# Nanobody mutations against a Carnobacteriaceae GntR family regulator

The target is a GntR family transcriptional regulator from Carnobacteriaceae, or possibly one domain of it.

Target sequence: MFIEVETTSTIPIYTQLINQIKKAIVKRELTEGDYLPSVRILASDLSVNMHTVNKAYNLLTDEGILLKSNKGYTISPIENREATPELASEIQARLEEILVDAFVHECSEELITEWIAKISVKLRKGEE

Starting nanobody, numbered sequentially along the chain: EVQLVESGGGLVQAGGSLRLSCAASGRTDSIAWMGWFRQAPGKERTFVARIKLNNGYKYYADSVKGRFTISRDNAKNTVYLQMNSLKPEDTAIYYCAAMEYGLLRSSADYWGQGTQVTVSS

In silico complex, binder last:
């Protein structure tokens, strides 16, 4: 996939970048040891401020998704990305918020399970 | 330096098939992706397909999904584009591209000279 930004979205641009890079990793388009474009190259390609791209890369590095070196940013090894109990708890808390929204709108647990299956297939599509 | 040489273009009737080839030579150790872009008359060059050389991950433009298949032969440093169910809208110059990064919309580090594909009705 290509990284794109939506400047009219309520989602901050650096969050959009983070989410797309994570999606590329989940889809196996990016794998451990792959280099990302430099901050300058990506900012130029997207026509966004370098500070915005740098923020996204720094947050991903702090989360353990990227490794920074003098040659640039690479995708971290799988073992460095495994969730800690603290991160897993944070993910579960966000999932609870989504489920509360779904249940208050009368979406059944069965429907939500179907959504998970469809989304999971879509995220795994193109793996080879 | 990386050199890219395309072949396999030509004239074909709608509904027909063509197979494009692109051979890479030179310093290919920094190339993570190879793929295809196309440029129709009077239009911008647009992405068609790419393949990640180390694991075979494939990505297609929506307009060609299900009709085009990209593949690789790493022993020959060659990628192929099998184009089936061709439509007049597929008429374009097809460029082979080599890329260090797979995330950039319109960039490649190396380009071939292009090969013409013409689909007649």

All structures and binding effects described here are computed, and none has been measured.

## Y59R, G102Y and L104T

The combination of Y59R, G102Y and L104T seems to hurt predicted binding badly. In the starting design, our first parent, Y59 in CDR2 rests against the target's M1 and F2. In CDR3, G102 grazes the target's M1, F2 and E29, while L104 lies on its P37 and D45. The variant cannot be placed reliably on the target. Lost hydrophobic contact or crowding where the glycine sat could be responsible, but we cannot separate the three mutations.

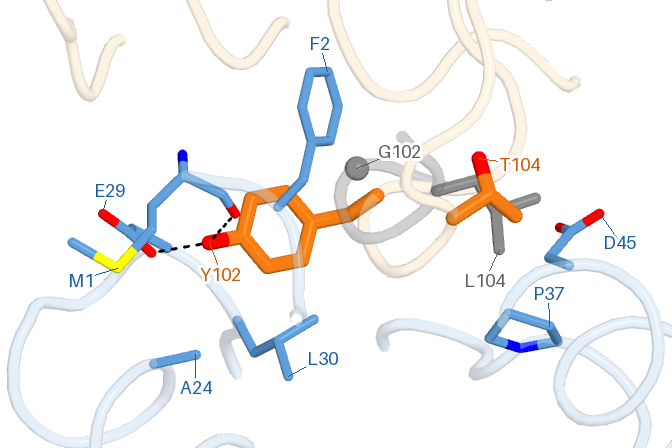
G102Y and L104T near target M1, F2, E29, P37 and D45, with old side chains gray, new ones orange and target residues blue. Here and below, any dashes link polar atoms that lie close in one sampled model; the text follows the consensus of the predictions, so the two can differ.

## S107R

The S107R variant, compared with the parent, is predicted to bind better. This CDR3 serine only brushes the target's D45, whereas arginine reaches I41 on the same helix. The long aliphatic stem probably supplies packing that serine cannot. A positive charge may also suit the neighborhood of D45, although no salt bridge appears in this model. S107R is carried forward.

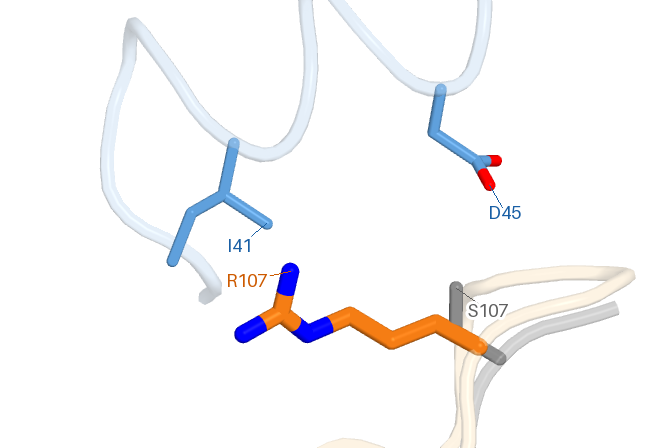
S107R beside target I41 and D45.

## Y59H, Y101L and R107W

For Y59H, Y101L and R107W together, the computed verdict is a large loss. All three alter existing contacts: Y59 with the target's M1 and F2, Y101 in CDR3 with its Y35, L36 and P37, and R107 with its I41. No dependable pose emerges for the variant. Leucine may cover the target's loop less well than a flat ring does, but the other two mutations are also suspects. The parent stays.

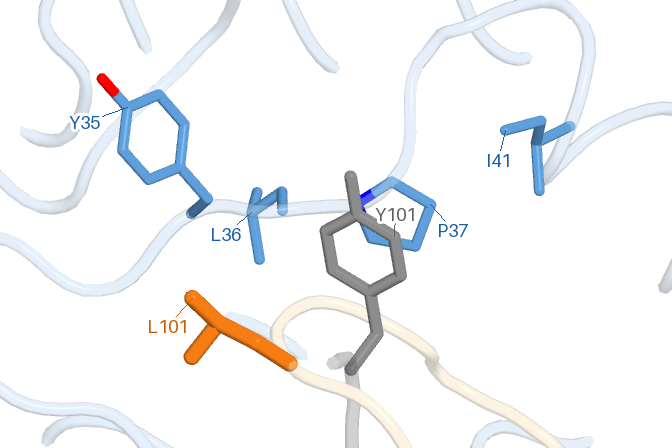
Y101L with target Y35, L36, P37 and I41.

## W33R, Y59L and L103V

Introducing W33R, Y59L and L103V makes the nanobody bind much worse in the prediction. In the parent, W33 in CDR1 leans on the target's E29, and Y59 covers its M1 and F2. L103 in CDR3 both touches the target's I3 and shares a backbone hydrogen bond with it. Removing two rings and shortening the leucine plausibly costs too much contact surface, though the variant's placement is too uncertain to show this. We keep the parent.

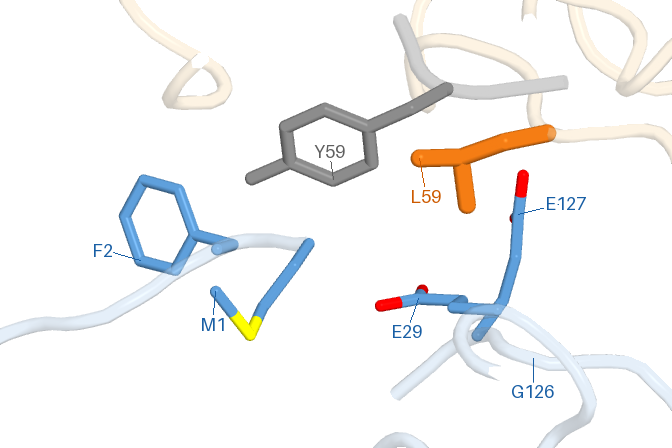
Y59L among target M1, F2, E29, G126 and E127.

## Y57R

The Y57R mutation appears to hurt predicted binding. The CDR2 tyrosine spreads across the target's K27, R28, E29, G126 and E127. Arginine keeps only R28, bringing two positive charges together. The binder's R50 also loses its hydrogen bond to the target's M1 backbone, and Y59 leaves M1 and F2. CDR3 gains some contact with the target's Y35 to P37, but repulsion and lost packing seem to outweigh it, and the mutation is dropped.

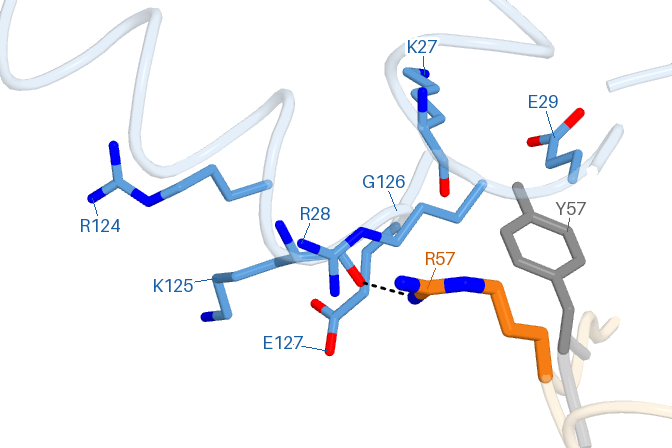
Y57R with target K27, R28, E29, G126 and E127.

## Y101G

Set against the parent, the Y101G variant is judged a far weaker binder by the prediction. Glycine removes the whole side chain that covers the target's Y35, L36 and P37, and the model no longer settles on a pose. This single mutation suggests that the ring is an anchor, although glycine may also make CDR3 too flexible. Y101 stays.

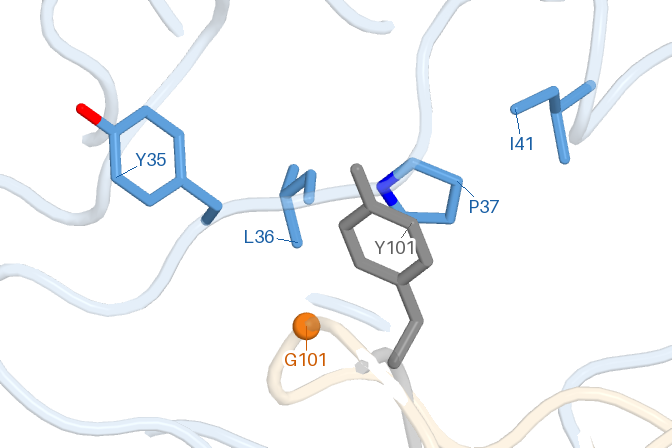
Y101G opposite target Y35, L36, P37 and I41.

## L104I

For L104I, the computed verdict is a loss. The pose shifts: leucine lay against the target's P37 and D45, but isoleucine sits by M1 and F2 and makes a backbone hydrogen bond with I3. The binder's framework residue F37 gains contact with the target's F2, while its R50 and K52 lose hydrogen bonds to the backbone of M1 and E29, respectively. Branching next to the backbone may reseat CDR3 at the expense of CDR2. Leucine is retained.

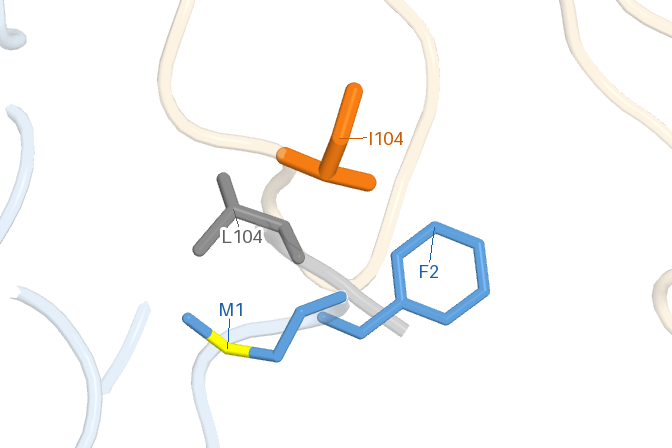
L104I near target M1 and F2, with the old binder laid onto the new pose.

## K52E

K52E leaves the binder with much weaker predicted binding. This CDR2 lysine donates hydrogen bonds to the target's T31 and E29 backbone, and forms a salt bridge with D34. Glutamate cannot donate those bonds and would bring negative charge to an already acidic loop. That probably explains why no convincing complex is found. K52 is kept.

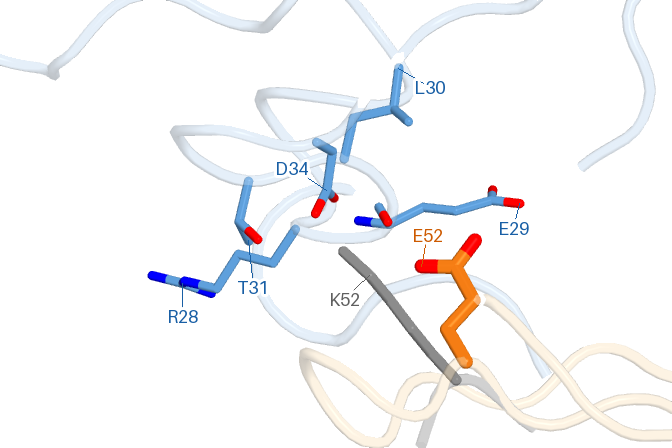
K52E beside target E29, T31 and D34, with the variant laid onto the parent's pose.

## Y101W

The Y101W mutation seems to damage predicted binding severely. Tryptophan preserves the aromatic character of the tyrosine lying over the target's Y35, L36 and P37, yet the variant has no reliable pose. Since glycine also fares badly here, I infer that the site needs a particular size and shape, with the indole perhaps too wide. The parent is unchanged.

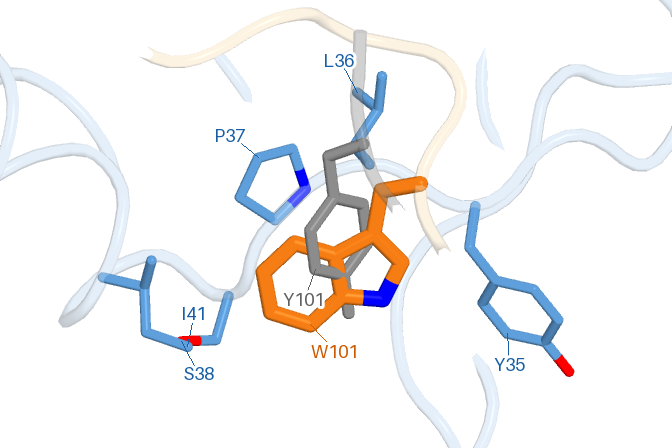
Y101W against target Y35, L36, P37, S38 and I41.

## W33Y, R50Y and Y57F

The variant carrying W33Y, R50Y and Y57F is judged to have better predicted binding than the parent. Y33 keeps the tryptophan's contact with the target's E29 and adds a hydrogen bond to it. In CDR2, Y50 preserves the arginine's contact with the target's F2 and its bond to the M1 backbone, while trading a salt bridge with E29 for packing and a hydrogen bond. F57 still covers the target's E29, G126 and E127, but gives up K27 and R28.

Elsewhere, the binder's N55 bonds to the E29 backbone and L104 reaches the target's I41 and L42, though K52 loses its bond to T31. Surrounding E29 with rings and hydroxyls plausibly helps, but no one mutation can take the credit. All three enter the parent.

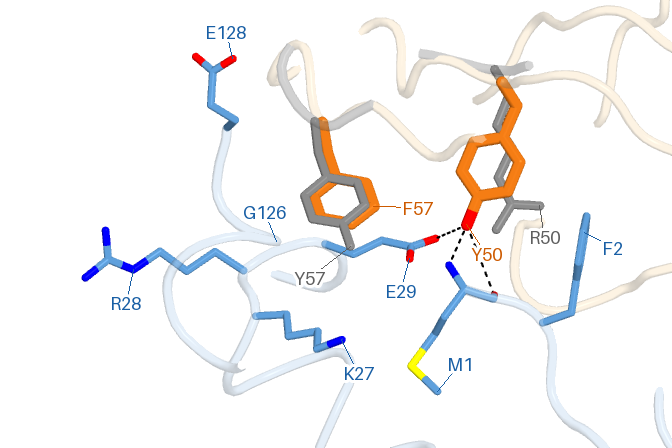
R50Y and Y57F around target M1, F2, K27, R28, E29 and G126.

## K52S, F57L and S106R

For K52S, F57L and S106R, the computed verdict is a heavy loss. Serine is probably too short to replace K52 at the target's E29 backbone, and has no charge to pair with D34. Leucine removes the ring over the target's E29, G126 and E127, while arginine replaces a CDR3 serine that hydrogen bonds to its D45. Without a trustworthy pose we cannot apportion the loss, though K52E makes the missing lysine a reasonable suspect. The variant is set aside.

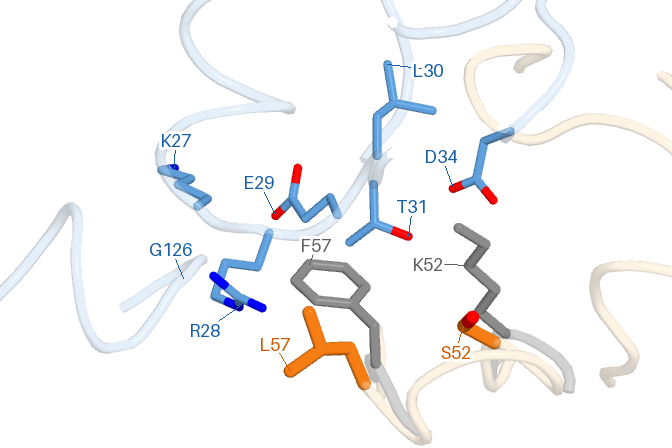
K52S and F57L near target E29, T31, D34 and G126.

## K58H, M99F and S106R

Together, K58H, M99F and S106R make the nanobody bind better in the model. Neither K58 in CDR2 nor M99 in CDR3 had a persistent target contact. H58 only skims the target's E127, but F99 meets its F2. R106 gives up the serine's bonds to the target's D45, instead lying against F2 and forming a salt bridge with E4.

The neighbors rearrange too. The binder's G102 pairs with the backbone of target Y35, and L103 gains I21 and L36 while losing its backbone bond to I3. Y59 leaves the target's M1 and F2. Fuller burial of F2 and the new charge pair may explain the gain, though neither is isolated. Evidently S106R, shared with the previous variant, is not harmful in every setting. This becomes the parent.

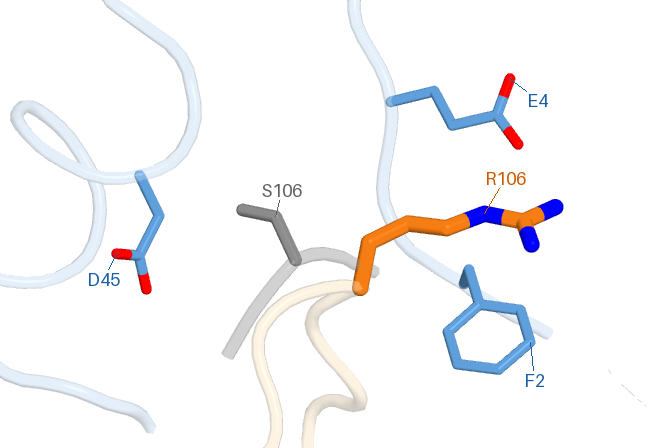
S106R with target F2, E4 and D45.

## Y101T, L104G and R106S

Combining Y101T, L104G and R106S seems to hurt predicted binding greatly. T101 still touches the target's Y35, L36 and P37, but misses I41, which the tyrosine reaches. In this parent L104 sits on the target's M1 and F2 and bonds to the I3 backbone, whereas glycine makes only glancing contact with M1 and F2. S106 loses both F2 and the salt bridge to E4, and the binder's F99 also leaves F2. Three smaller side chains apparently leave CDR3 underpacked, and none is adopted.

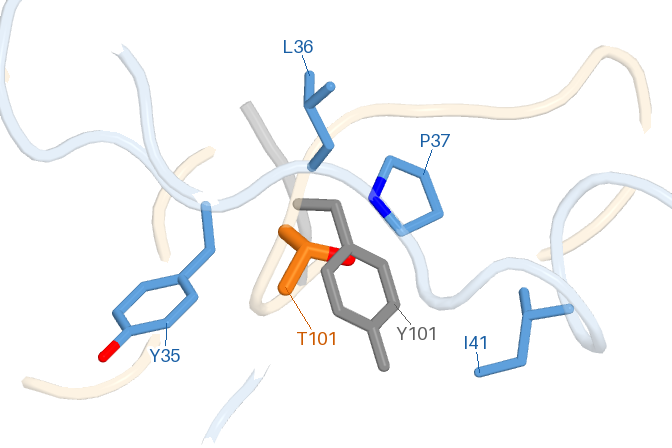
Y101T beside target Y35, L36, P37 and I41.

## F99L, G102S and R105F

Compared with the parent, the variant with F99L, G102S and R105F is expected to bind far worse. L99 loses the target's F2, and S102 trades the glycine's backbone bond with Y35 for a hydrogen bond to E29. In the parent, R105 in CDR3 runs along the target's P37, I41 and L42 and forms a salt bridge with D45. Phenylalanine gives up I41 and D45, spreading onto I3, I21, L30 and L36.

The binder's Y33 also slips from the E29 side chain to its backbone, and Y50 leaves F2. The added hydrophobic contact apparently cannot compensate for these disruptions, so the parent stands.

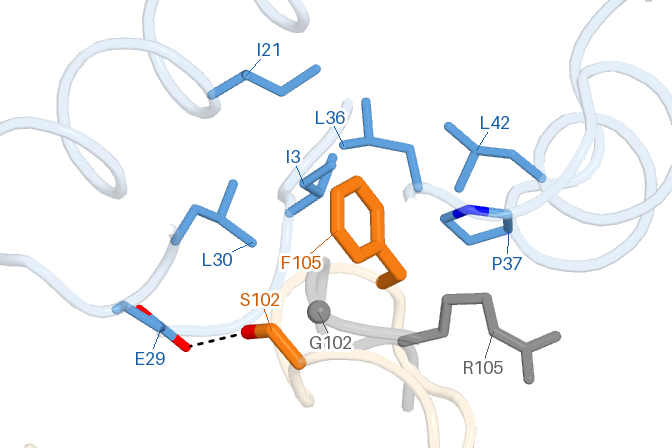
G102S and R105F among target I3, I21, E29, L30, L36, P37 and L42.

## Y33S, Y50R and F57L

For Y33S, Y50R and F57L, the predicted verdict is a large loss. All three rings around the target's E29 are removed. S33 and R50 make no lasting target contact, and L57 keeps E29 but loses G126. The binder's Y59 picks up E29, while K52 and N55 lose their bonds to its backbone. Arginine at position 50 engaged the target in earlier designs, so its contribution probably depends on its neighbors. We keep the three rings.

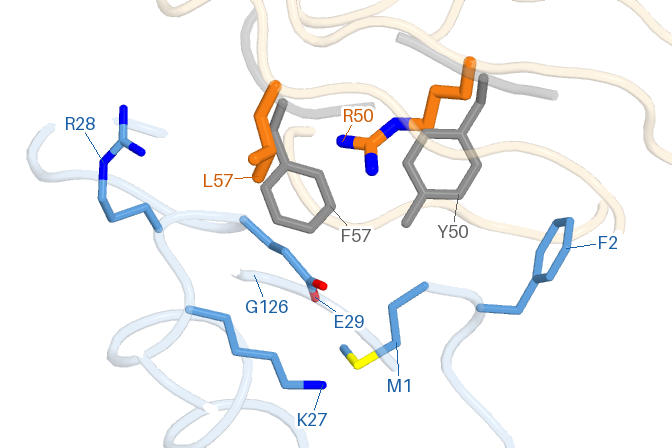
Y50R and F57L with target M1, F2, R28, E29 and G126.

## Y59I

Y59I makes the nanobody a poorer binder in the prediction. Neither the tyrosine in this parent nor the isoleucine holds a consistent target contact, so direct interactions do not explain the result. The effect may be indirect: the binder's Y50 loses packing against the target's E29, N55 loses its bond to that residue's backbone, and L104 leaves M1, despite a few gains elsewhere. Y59 remains.

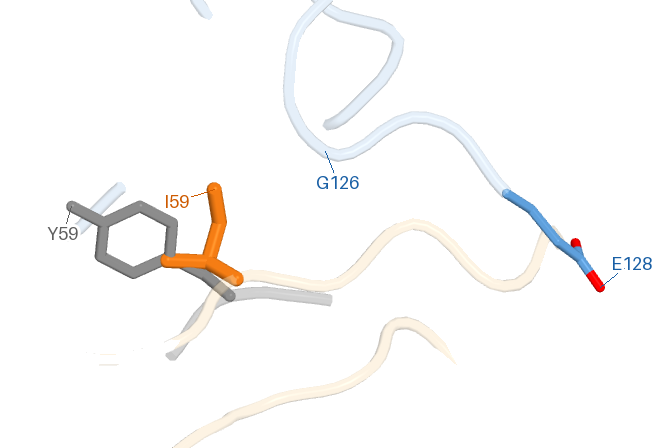
Y59I with target G126 and E128.

## Y50M

The Y50M mutation seems to weaken predicted binding sharply. Methionine keeps the contact with the target's F2, but loses the packing against E29 and the hydrogen bonds to both E29 and the M1 backbone. The binder's Y33 and N55 lose their bonds to E29 as well. Hydrophobic bulk alone appears insufficient here, and the tyrosine probably helps organize the surrounding polar network. Y50 is kept.

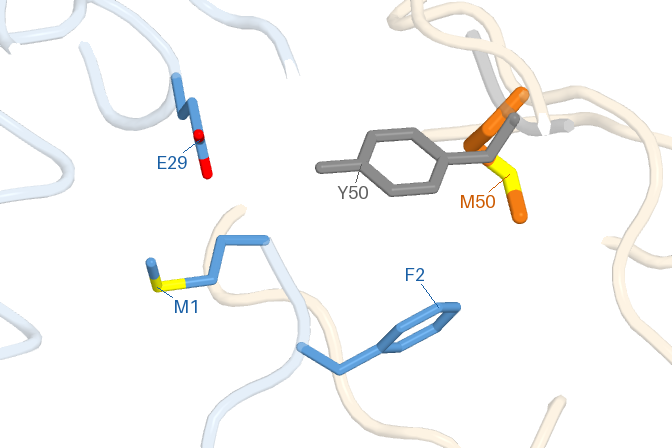
Y50M beside target M1, F2 and E29.

## The final design

The best design is the parent established by K58H, M99F and S106R, which also carries W33Y, R50Y, Y57F and S107R. It is predicted to bind far better than the starting nanobody, and its interface is modelled with confidence.

Final sequence: EVQLVESGGGLVQAGGSLRLSCAASGRTDSIAYMGWFRQAPGKERTFVAYIKLNNGFHYYADSVKGRFTISRDNAKNTVYLQMNSLKPEDTAIYYCAAFEYGLLRRRADYWGQGTQVTVSS

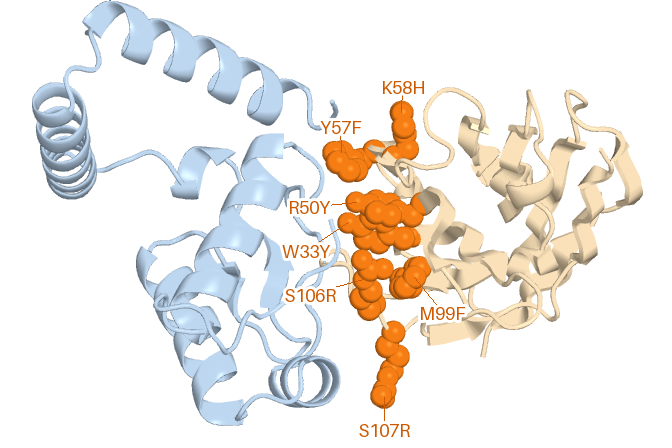
The whole final complex, with the target pale blue, the binder pale orange and side chains that differ from the start shown as orange spheres.

## What this target wants

The predictions favor enclosing the target's F2 with the binder's framework rings F37 and F47, together with Y50, F99 and L104. At the target's E29, they favor tyrosines at binder positions 33 and 50, supplying both packing and hydrogen bonds, with an aromatic residue alongside at 57. The binder's K52 ties that loop's backbone to D34, supported by N54 and N55.

In CDR3, they favor Y101 over the target's Y35 to P37, G102 pairing with the Y35 backbone, and L103 against I3, I21, L36 and P37. Arginines at 105 to 107 provide packing and meet the target's acidic E4 and D45. Several of these preferences rest on combined mutations and are correspondingly less certain.

The clearest things to avoid, by these predictions, are negative charge at binder position 52, positive charge at 57 beside the target's R28, glycine or tryptophan at 101, and methionine at 50. Even isoleucine in place of L104, or of Y59 with no steady hold on the target, carries a predicted cost.